# Design review: an antibody Fv against serine hydroxymethyltransferase

The target was serine hydroxymethyltransferase from Bacillales.

Target sequence: MSSPLRYQFIHDERLGIRLPVLHLEWEDYSTVERADMLLEWEEIRASIPDQIHRVEKVIVEKTNQMSEEENFVRSCELNSEIHELASVINDLNIWFRVQQDHDTKIHQ

Starting Fv, with VH and VL each numbered sequentially: VH: QVQLVQSGAEVKKPGSSVKVSCKASGYTFTLSVISWVRQAPGQGLEWIGGIIPILDTTNYNAKFQGRVTITVDKSTTTAYMELSSLRSEDTAVYFCARGSLFGLVSGMSVWGQGTTVTVSS VL: DIQMTQSPSSLSASVGDRVTITCKASQSINPFLAWYQQKPGKAPKFLIYAGVPWDSGVPDRFSGSGSGTDFTLTISSLQPEDFATYFCQQNYGSPPTFGQGTKLEIK

Computed backbone of the complex, before any changes:
Amino acid sequence: MSSPLRYQFIHDERLGIRLPVLHLEWEDYSTVERADMLLEWEEIRASIPDQIHRVEKVIVEKTNQMSEEENFVRSCELNSEIHELASVINDLNIWFRVQQDHDTKIHQ
Amino acid sequence: QVQLVQSGAEVKKPGSSVKVSCKASGYTFTLSVISWVRQAPGQGLEWIGGIIPILDTTNYNAKFQGRVTITVDKSTTTAYMELSSLRSEDTAVYFCARGSLFGLVSGMSVWGQGTTVTVSS
Amino acid sequence: DIQMTQSPSSLSASVGDRVTITCKASQSINPFLAWYQQKPGKAPKFLIYAGVPWDSGVPDRFSGSGSGTDFTLTISSLQPEDFATYFCQQNYGSPPTFGQGTKLEIK
């Protein structure tokens, strides 16, 4: 019989990174599981500044397109796309700032 | 066992403040977020704000910004929520919950018993 | 803010019925959706997160499904103790937001 899923990292198409999903209380993971999750998250988190940079480039490209756009409907669409990308950068910054407590003195 | 125990019911006048406590036990206090959620009589659940104890970082629902202060005392593993300039529509049950931090903490898995705050003239 | 819309707002059903409650988000929150059960006078009880029952105390008749913006809580065979209000909550964006609730009444 298969064991229930204990955690996973799920690709988020909007943000372009994998995000963790925990299915237990943190205290119910083994020391090995905690170390593996923290390591995997730190690798993903380290990529966030580059992902922000890539999104910023797309914002600049769309801003330039909008400044040259003569079609009102298309100009409104570009503006909406830019606002959505700005929200992506905001969310990436929030995820980047999440930090781990490395104090292990409660482990026994 | 993981527990959140809240302070007792409060009756307040409009314009005053209330401070509700939430004592945590049975888990590593600094590894999660404490959220505050309220429920007006017959109404749904509304997130007020939360605090990440290890970072001492707060986040507030914009609806309450300027009227709410969330703090922790790590030595007693107790969180506090203070709501000022009370109005009659602030009458509600106020819950603390062990909430999610992005990524490493699941949803609101443990809830306090609730603190009834009644605001009346 | 991410808006969470539950349907229906209330529901009457008989013991043994299959019940579904839906929750729709104003943007993709996949898979960061929680379900709670709340009985009168009690704090909410955590049922399901990201489609997975939280612990062994959640009866097998409860299941969660969905992705993107559309999520469903299913009770496969309604029991008398399932009389409660059910809430969804997105745990993807800030602030966390709840659906307005679904009151489930047993006929």
């Amino acid at each position: 019989m298969s064991s229930p899923l204990r955690y996973q990292f799920i690709h988020d198409e909007r943000l372009g990174i994998r995000l963790p999903v925990l299915h237990l209380e943190w205290e119910d993971y083994s020391t090995v599981e905690r170390a593996d999750m923290l390591l995997e998250w730190e690798e993903i988190r380290a990529s966030i500044p580059d992902q922000i940079h890539r999104v910023e480039k797309v914002i600049v490209e769309k801003t330039n397109q909008m400044s040259e756009e003569e079609n009102f409907v298309r100009s409104c669409e570009l503006n909406s796309e830019i606002h959505e990308l700005a929200s992506v950068i905001n969310d990436l910054n929030i995820w980047f700032r999440v930090q781990q407590d490395h104090d292990t003195k409660i482990h026994q | 066992q993981v527990q959140l125990v809240q302070s007792g019911a409060e009756v307040k006048k409009p314009g005053s403040s209330v401070k509700v406590s939430c004592k945590a036990s049975g888990y590593t206090f600094t590894l999660s977020v404490i959220s505050w959620v309220r429920q007006a009589p017959g109404q749904g659940l509304e997130w007020i704000g939360g605090i990440i104890p290890i970072l001492d970082t707060t986040n507030y629902n914009a609806k309450f910004q300027g009227r709410v202060t969330i703090t922790v005392d790590k030595s007693t593993t107790t969180a506090y929520m203070e709501l000022s300039s009370l109005r009659s529509e602030d009458t509600a049950v106020y819950f603390c919950a062990r909430g999610s931090l992005f990524g490493l903490v699941s949803g609101m898995s443990v809830w306090g018993q609730g603190t009834t705050v009644t605001v009346s003239s | 803010d991410i808006q969470m819309t539950q349907s229906p707002s209330s529901l009457s059903a008989s013991v043994g019925d299959r019940v579904t409650i839906t929750c729709k988000a104003s943007q993709s929150i996949n898979p960061f959706l929680a379900w709670y059960q709340q009985k009168p006078g009690k704090a909410p009880k955590f049922l399901i997160y990201a489609g997975v029952p939280w612990d062994s105390g959640v009866p097998d008749r409860f299941s969660g499904s969905g992705s993107g913006t559309d999520f469903t809580l299913t009770i496969s065979s309604l029991q008398p103790e399932d009389f409660a209000t059910y809430f969804c909550q997105q745990n993807y964006g800030s602030p966390p937001t709840f659906g307005q609730g679904t009151k489930l009444e047993i006929k």

All structures and binding effects here came from computation, and none was measured.

## Round 1: VL p.Pro53Arg

VL Pro53, in CDR-L2, had no stable contact with the target. In this binder, p.Pro53Arg reduced predicted binding relative to the starting design, which remained the baseline. The variant could not be placed reliably. Proline may have held its loop in a useful shape, but the contacts offered no explanation.

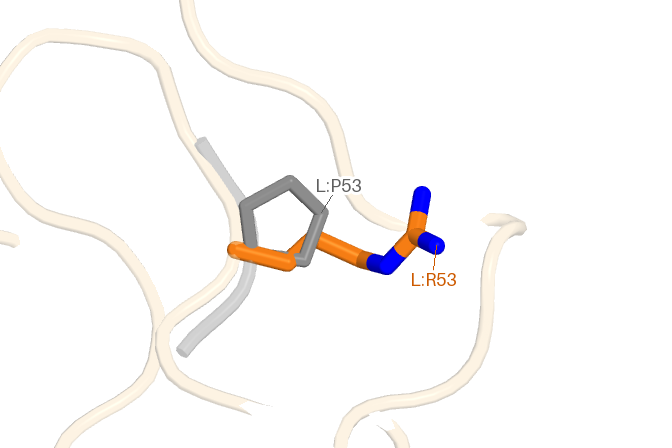
VL p.Pro53Arg on the earlier pose, with the old side chain gray and the new one orange; target residues, blue in close-ups, were too distant to draw. The close-ups each come from a single predicted structure, whose polar contacts are dashed; the text goes by what most predictions agree on, which may be fewer bonds.

## Round 2: VH p.Thr28Gly and p.Val110Tyr

VH Thr28 in CDR-H1 made a backbone hydrogen bond to target Glu27, while VH Val110 in CDR-H3 grazed target Glu25. The pair was notable for severely impairing predicted binding. No dependable pose emerged. Glycine may have loosened the loop, or tyrosine crowded its neighbours; the effects could not be separated.

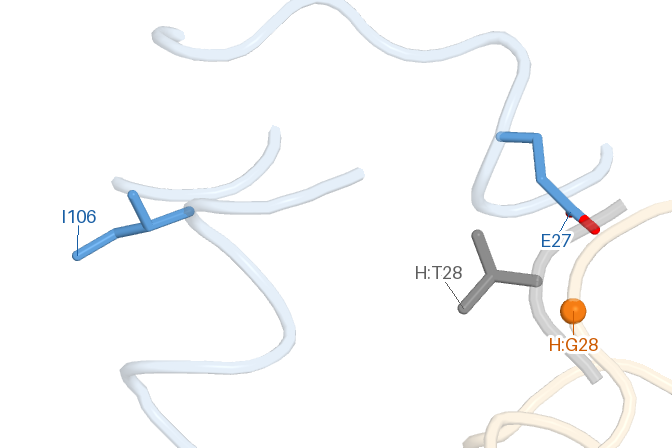
VH p.Thr28Gly with target Glu27 and Ile106.

## Round 3: VH p.Tyr27Pro and p.Ser106Thr

VH Tyr27 in CDR-H1 rested against target Glu27, and VH Ser106 in CDR-H3 brushed target Leu22 and Leu24. With both mutations, the Fv was predicted to bind more loosely. Its placement was uncertain. Trading an aromatic contact for a backbone-constraining proline was a plausible cause, though threonine may have contributed.

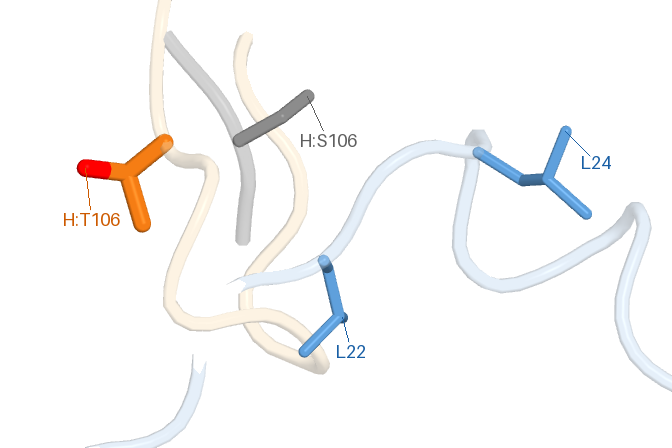
VH p.Ser106Thr on the earlier pose, with target Leu22 and Leu24.

## Round 4: VH p.Leu104Gln

VH Leu104 in CDR-H3 lay against target Pro20 and Leu22. Predicted binding with p.Leu104Gln held about level, and the baseline stayed.

Glutamine found no lasting partner, and the pose shifted. VH Leu55, VH Val105 and VL Phe32 gained contacts with target Arg97, Trp95 and Ile10, respectively, while VL Phe32 lost target Leu19 and VL Tyr92 lost target Asp12. Gains and losses may have cancelled.

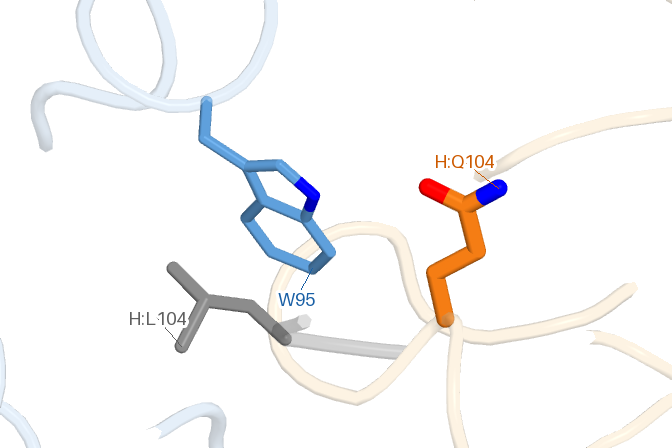
VH p.Leu104Gln with target Trp95, the old binder overlaid on the new pose.

## Round 5: VH p.Gly103Asp

VH Gly103 in CDR-H3 lightly touched target Pro20, Leu22 and Trp95. In this binder, p.Gly103Asp did not appreciably alter predicted binding and was not kept. The Fv adopted a different pose in which aspartate had no stable contact, so the tie did not show that this hydrophobic patch accepted a charge.

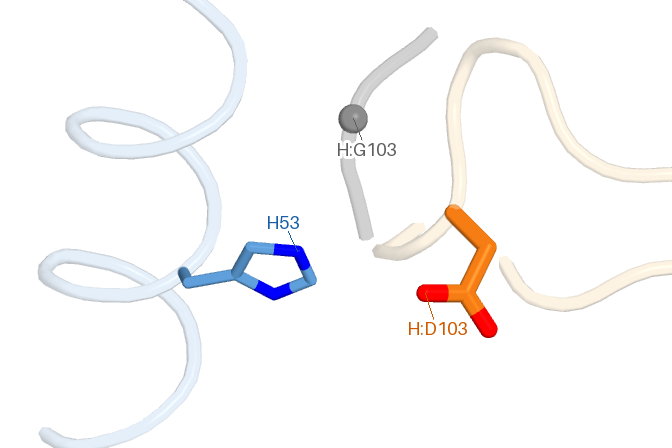
VH p.Gly103Asp with target His53, the old binder overlaid on the new pose.

## Round 6: VH p.Thr28Glu

VH Thr28, with its backbone hydrogen bond to target Glu27, was now changed alone. The mutation merited attention because it sharply impaired predicted binding. No trustworthy pose resulted. Repulsion from target Glu27 was possible, although the glycine variant in round 2 was also consistent with a need for threonine itself.

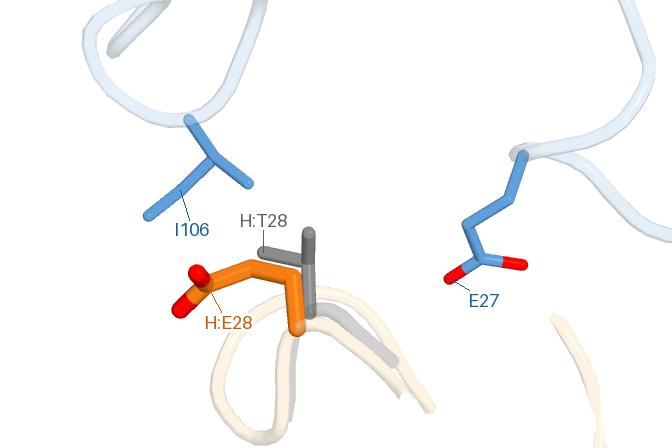
VH p.Thr28Glu on the earlier pose, with target Glu27 and Ile106.

## Round 7: VL p.Ala50Arg

VL Ala50 in CDR-L2 made glancing contact with target Val21 and His23. With p.Ala50Arg, the Fv was predicted to bind far more loosely. The complex could not be modelled with confidence. A long, charged side chain probably did not fit where a methyl group had sat.

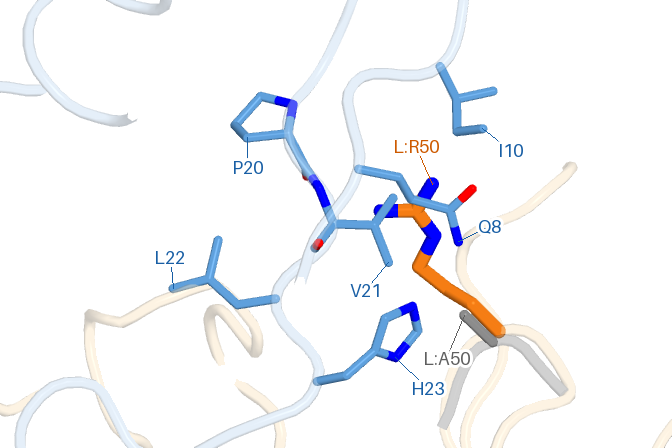
VL p.Ala50Arg on the earlier pose, with target Gln8, Ile10 and Pro20 through His23.

## Round 8: VL p.Asn30Lys

VL Asn30 in CDR-L1 had no persistent target partner in the baseline. Predicted binding with p.Asn30Lys worsened greatly. The pose became uncertain, and the contacts did not explain the loss. The compact, neutral asparagine may have supported the loop carrying VL Pro31 and Phe32, both of which touched the target.

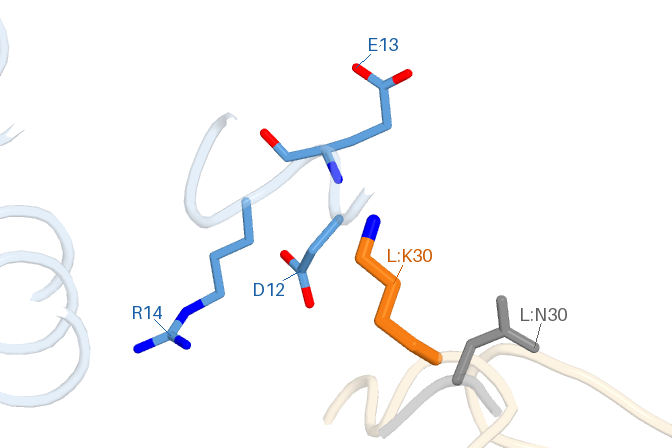
VL p.Asn30Lys on the earlier pose, with target Asp12, Glu13 and Arg14.

## Round 9: VL p.Ala50Lys

VL Ala50, just within reach of target Val21 and His23, became lysine. In this binder, p.Ala50Lys greatly reduced predicted binding. As with arginine, no reliable placement was found. The site apparently disfavored long, basic residues, though size and charge were not tested separately.

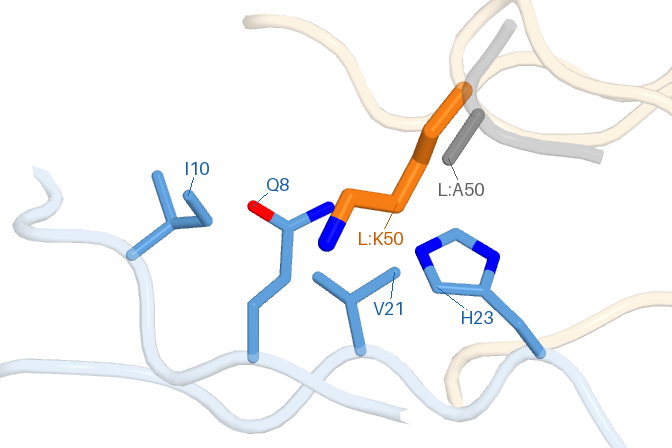
VL p.Ala50Lys on the earlier pose, with target Gln8, Ile10, Val21 and His23.

## Round 10: VH p.Gly103Ser and VL p.Ser94Arg

VH Gly103 skimmed target Pro20, Leu22 and Trp95, while VL Ser94 in CDR-L3 had no regular partner. The pair was worth a look, because it greatly improved predicted binding, and it became the baseline.

VH Ser103 settled against target Leu22, and VL Arg94 formed a salt bridge with target Asp91. The pose shifted, letting VH Leu55 and Thr57 hydrogen-bond to target Arg97, the former through a backbone bond. VH Leu104 left target Pro20 and Leu22, and VL Phe32 left target Leu19. New polar anchors on the target helix probably outweighed those losses, but neither mutation could be credited alone.

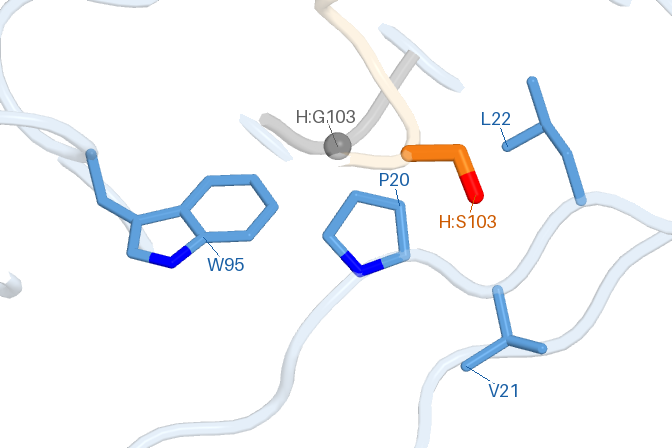
VH p.Gly103Ser with target Pro20, Val21, Leu22 and Trp95.

## Round 11: VH p.Leu31Asp

In the new baseline, VH Leu31 in CDR-H1 leaned on target His102. Predicted binding with p.Leu31Asp roughly held, and the mutation was not retained.

Aspartate sat near the like charge of target Glu27. Hydrogen bonds to target Arg97 and Arg14 disappeared, but VH Ser103 gained one to the backbone of target Pro20, and VH Ile54 and Leu55 met target Asp101 and Val98. The exchange appeared about even.

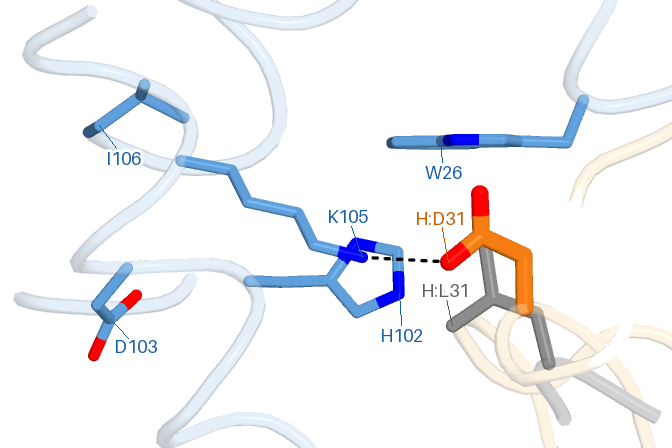
VH p.Leu31Asp with target Trp26, His102, Asp103, Lys105 and Ile106.

## Round 12: VL p.Tyr92Trp

VL Tyr92 in CDR-L3 lay against target Asp12 and Arg14 and hydrogen-bonded to the latter's backbone. With tryptophan there, the Fv was predicted to bind much more loosely. The new ring touched both residues but bonded to target Asp12 instead. The lost backbone bond or the added bulk may have mattered, though this modest contact change did not fully explain so large a drop.

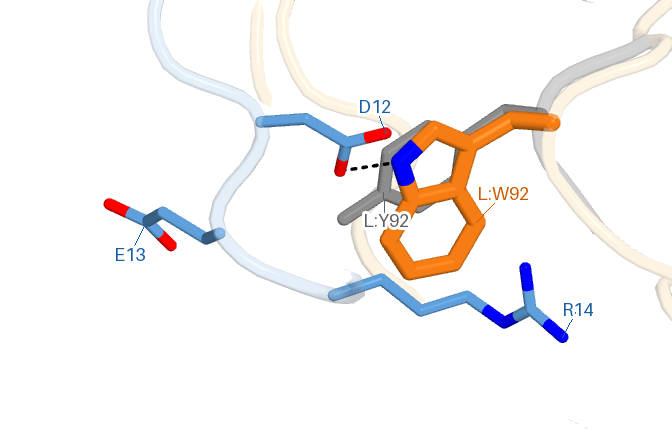
VL p.Tyr92Trp with target Asp12, Glu13 and Arg14.

## Round 13: VH p.Thr57Tyr and VL p.Asn30Arg

VH Thr57 in CDR-H2 touched target Ile94 and hydrogen-bonded to target Arg97. VL Asn30 now contacted target Glu13 and bonded to its backbone. In this binder, the two mutations strongly reduced predicted binding.

VH Tyr57 kept the Ile94 contact but lost the hydrogen bond. VL Arg30 bonded to the backbone of target His11 instead, and VL Tyr92 lost its bond to target Arg14. Disturbed polar contacts were a likely cause. Round 8 cast suspicion on a long, basic residue at VL 30, but neither mutation was isolated here.

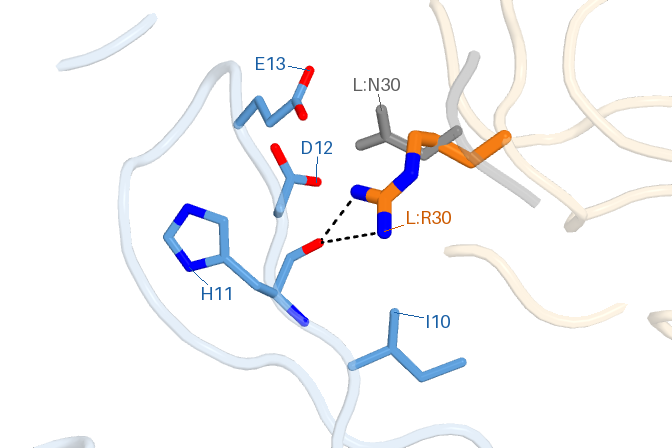
VL p.Asn30Arg with target Ile10, His11, Asp12 and Glu13.

## Round 14: VH p.Val105Arg

VH Val105 in CDR-H3 made a hydrophobic contact with target Leu19. The mutation merited attention because it improved predicted binding, and it joined the baseline. Arginine kept that contact and added a salt bridge to target Asp12. Its aliphatic stem probably stood in for valine, while the bridge apparently outweighed repulsion from nearby target Arg14.

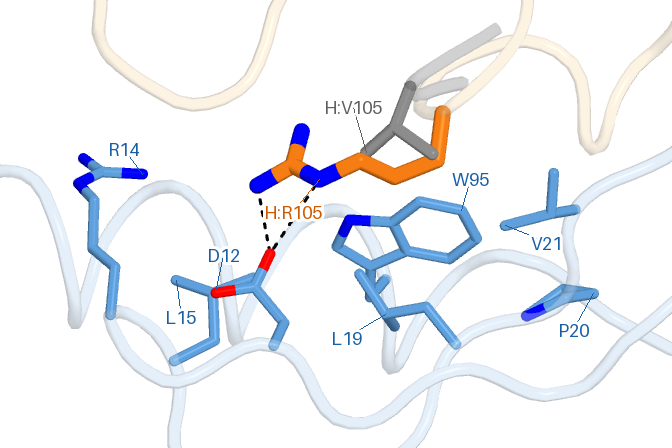
VH p.Val105Arg with target residues including Asp12, Arg14, Leu19 and Trp95.

## Round 15: VH p.Ile52Leu and VL p.Val52Glu

VH Ile52 in CDR-H2 grazed target Ile94, and VL Val52 in CDR-L2 rested on target His23. With this pair, the Fv was predicted to bind far more loosely. No convincing pose was obtained. Placing a charge at a nonpolar contact seemed the likelier problem, although the leucine could not be cleared.

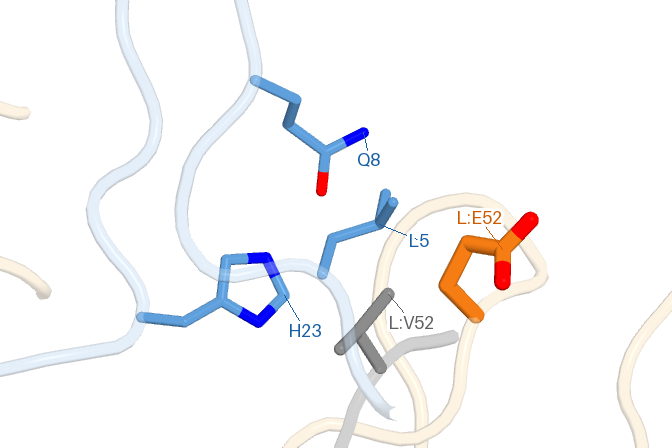
VL p.Val52Glu with target Leu5, Gln8 and His23.

## Round 16: VL p.Trp54Arg

VL Trp54 in CDR-L2 spanned target His23, Leu24 and Glu25. Predicted binding with p.Trp54Arg worsened steeply. The variant's position was unresolved. A flexible arginine probably could not replace the broad indole surface, even with an acidic target residue nearby.

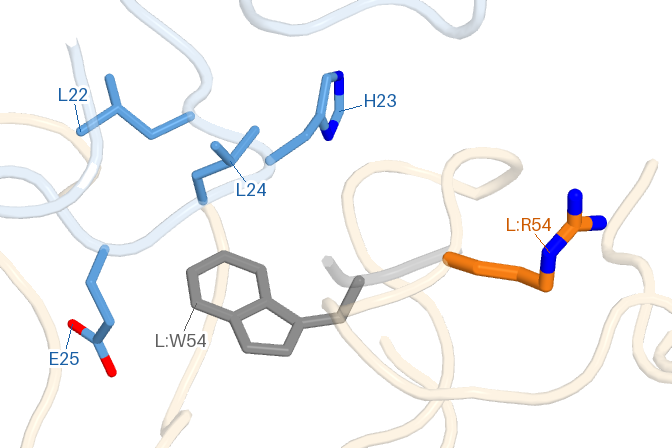
VL p.Trp54Arg on the earlier pose, with target Leu22 through Glu25.

## Round 17: VL p.Gly93Asp

VL Gly93 in CDR-L3 only brushed target Arg14. In this binder, p.Gly93Asp boosted predicted binding and was carried forward. Aspartate lay against that arginine and formed a salt bridge with it. This direct pairing seemed to outweigh the cost of approaching target Glu84 and Asp91.

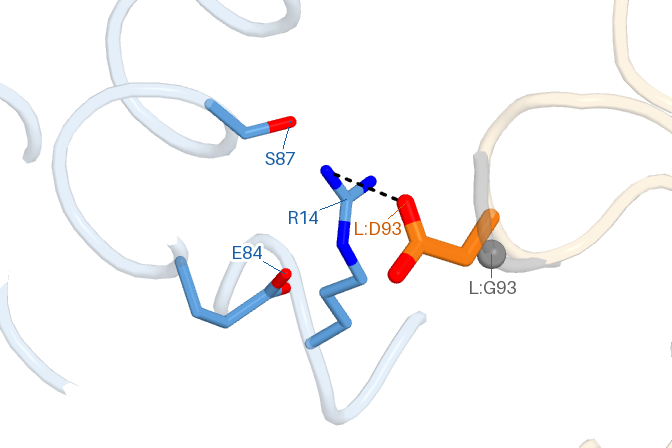
VL p.Gly93Asp with target Arg14, Glu84 and Ser87.

## Round 18: VH p.Phe102Tyr

VH Phe102 in CDR-H3 nestled among target Pro20, Leu22, Trp26, Leu38, Trp41 and Gln100. The mutation was notable for hardly moving predicted binding, and the baseline stayed.

Tyrosine contacted target Trp26, Leu38 and Val98 and hydrogen-bonded to the backbone of target Asp103, while VH Arg105 lost contact with target Trp95. The new bond may have compensated for reduced hydrophobic packing.

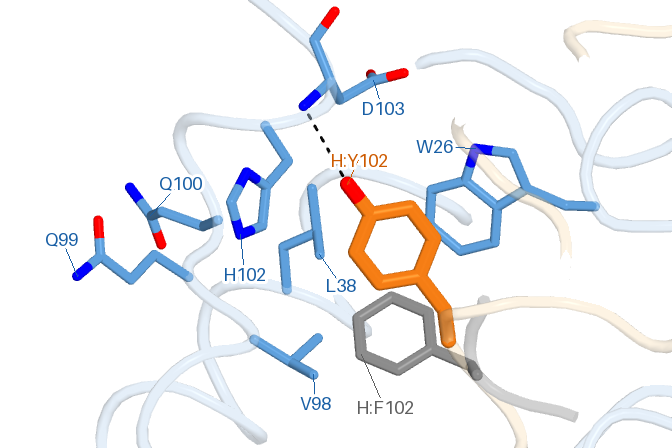
VH p.Phe102Tyr with target residues including Trp26, Leu38, Val98 and Asp103.

## The resulting design

The best design came from round 17 and carried VH p.Gly103Ser, VH p.Val105Arg, VL p.Gly93Asp and VL p.Ser94Arg. It was predicted to bind far better than the starting Fv, with a confidently modelled interface.

Final sequence: VH: QVQLVQSGAEVKKPGSSVKVSCKASGYTFTLSVISWVRQAPGQGLEWIGGIIPILDTTNYNAKFQGRVTITVDKSTTTAYMELSSLRSEDTAVYFCARGSLFSLRSGMSVWGQGTTVTVSS VL: DIQMTQSPSSLSASVGDRVTITCKASQSINPFLAWYQQKPGKAPKFLIYAGVPWDSGVPDRFSGSGSGTDFTLTISSLQPEDFATYFCQQNYDRPPTFGQGTKLEIK

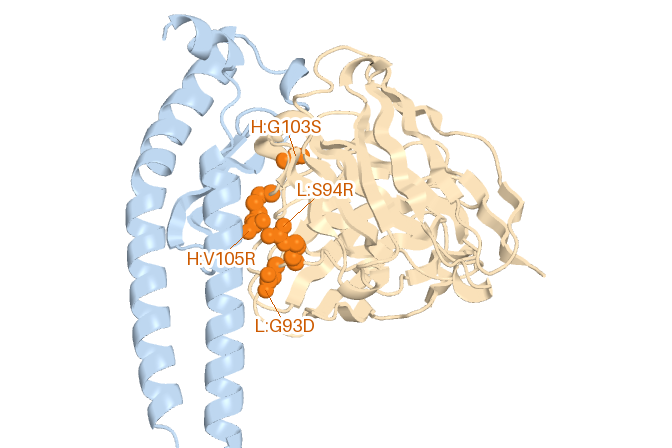
The whole final complex, with the target pale blue, the binder pale orange and the mutated side chains as orange spheres.

## What this target wants from a binder

The predictions favored charges with a specific partner. Every accepted round added a salt bridge: VL Arg94 to target Asp91 (introduced together with VH Ser103), VH Arg105 to target Asp12, and VL Asp93 to target Arg14. These joined the existing bridges from VH Arg98 to target Glu25 and Glu27.

They also favored aromatic surfaces: tryptophan at VL 54 across target His23 to Glu25, tyrosine rather than tryptophan at VL 92, and either phenylalanine or tyrosine at VH 102 by target Trp26 and Leu38. Compact residues were preferred at VL Ala50, VL Asn30 and VH Thr28. Support for keeping VH Tyr27, VL Val52 and the hydrogen bond from VH Thr57 to target Arg97 was weaker, since those residues changed only in pairs. VH 31 and 104 tolerated polar replacements, with rearranged contacts but no gain.

The predictions argued against long, basic residues at VL 30, 50, 53 and 54, and against glutamate at VH 28. Sparse contact did not make a position safe to change. They favored leaving CDR-L2 intact and adding complementary charges from CDR-H3 and CDR-L3.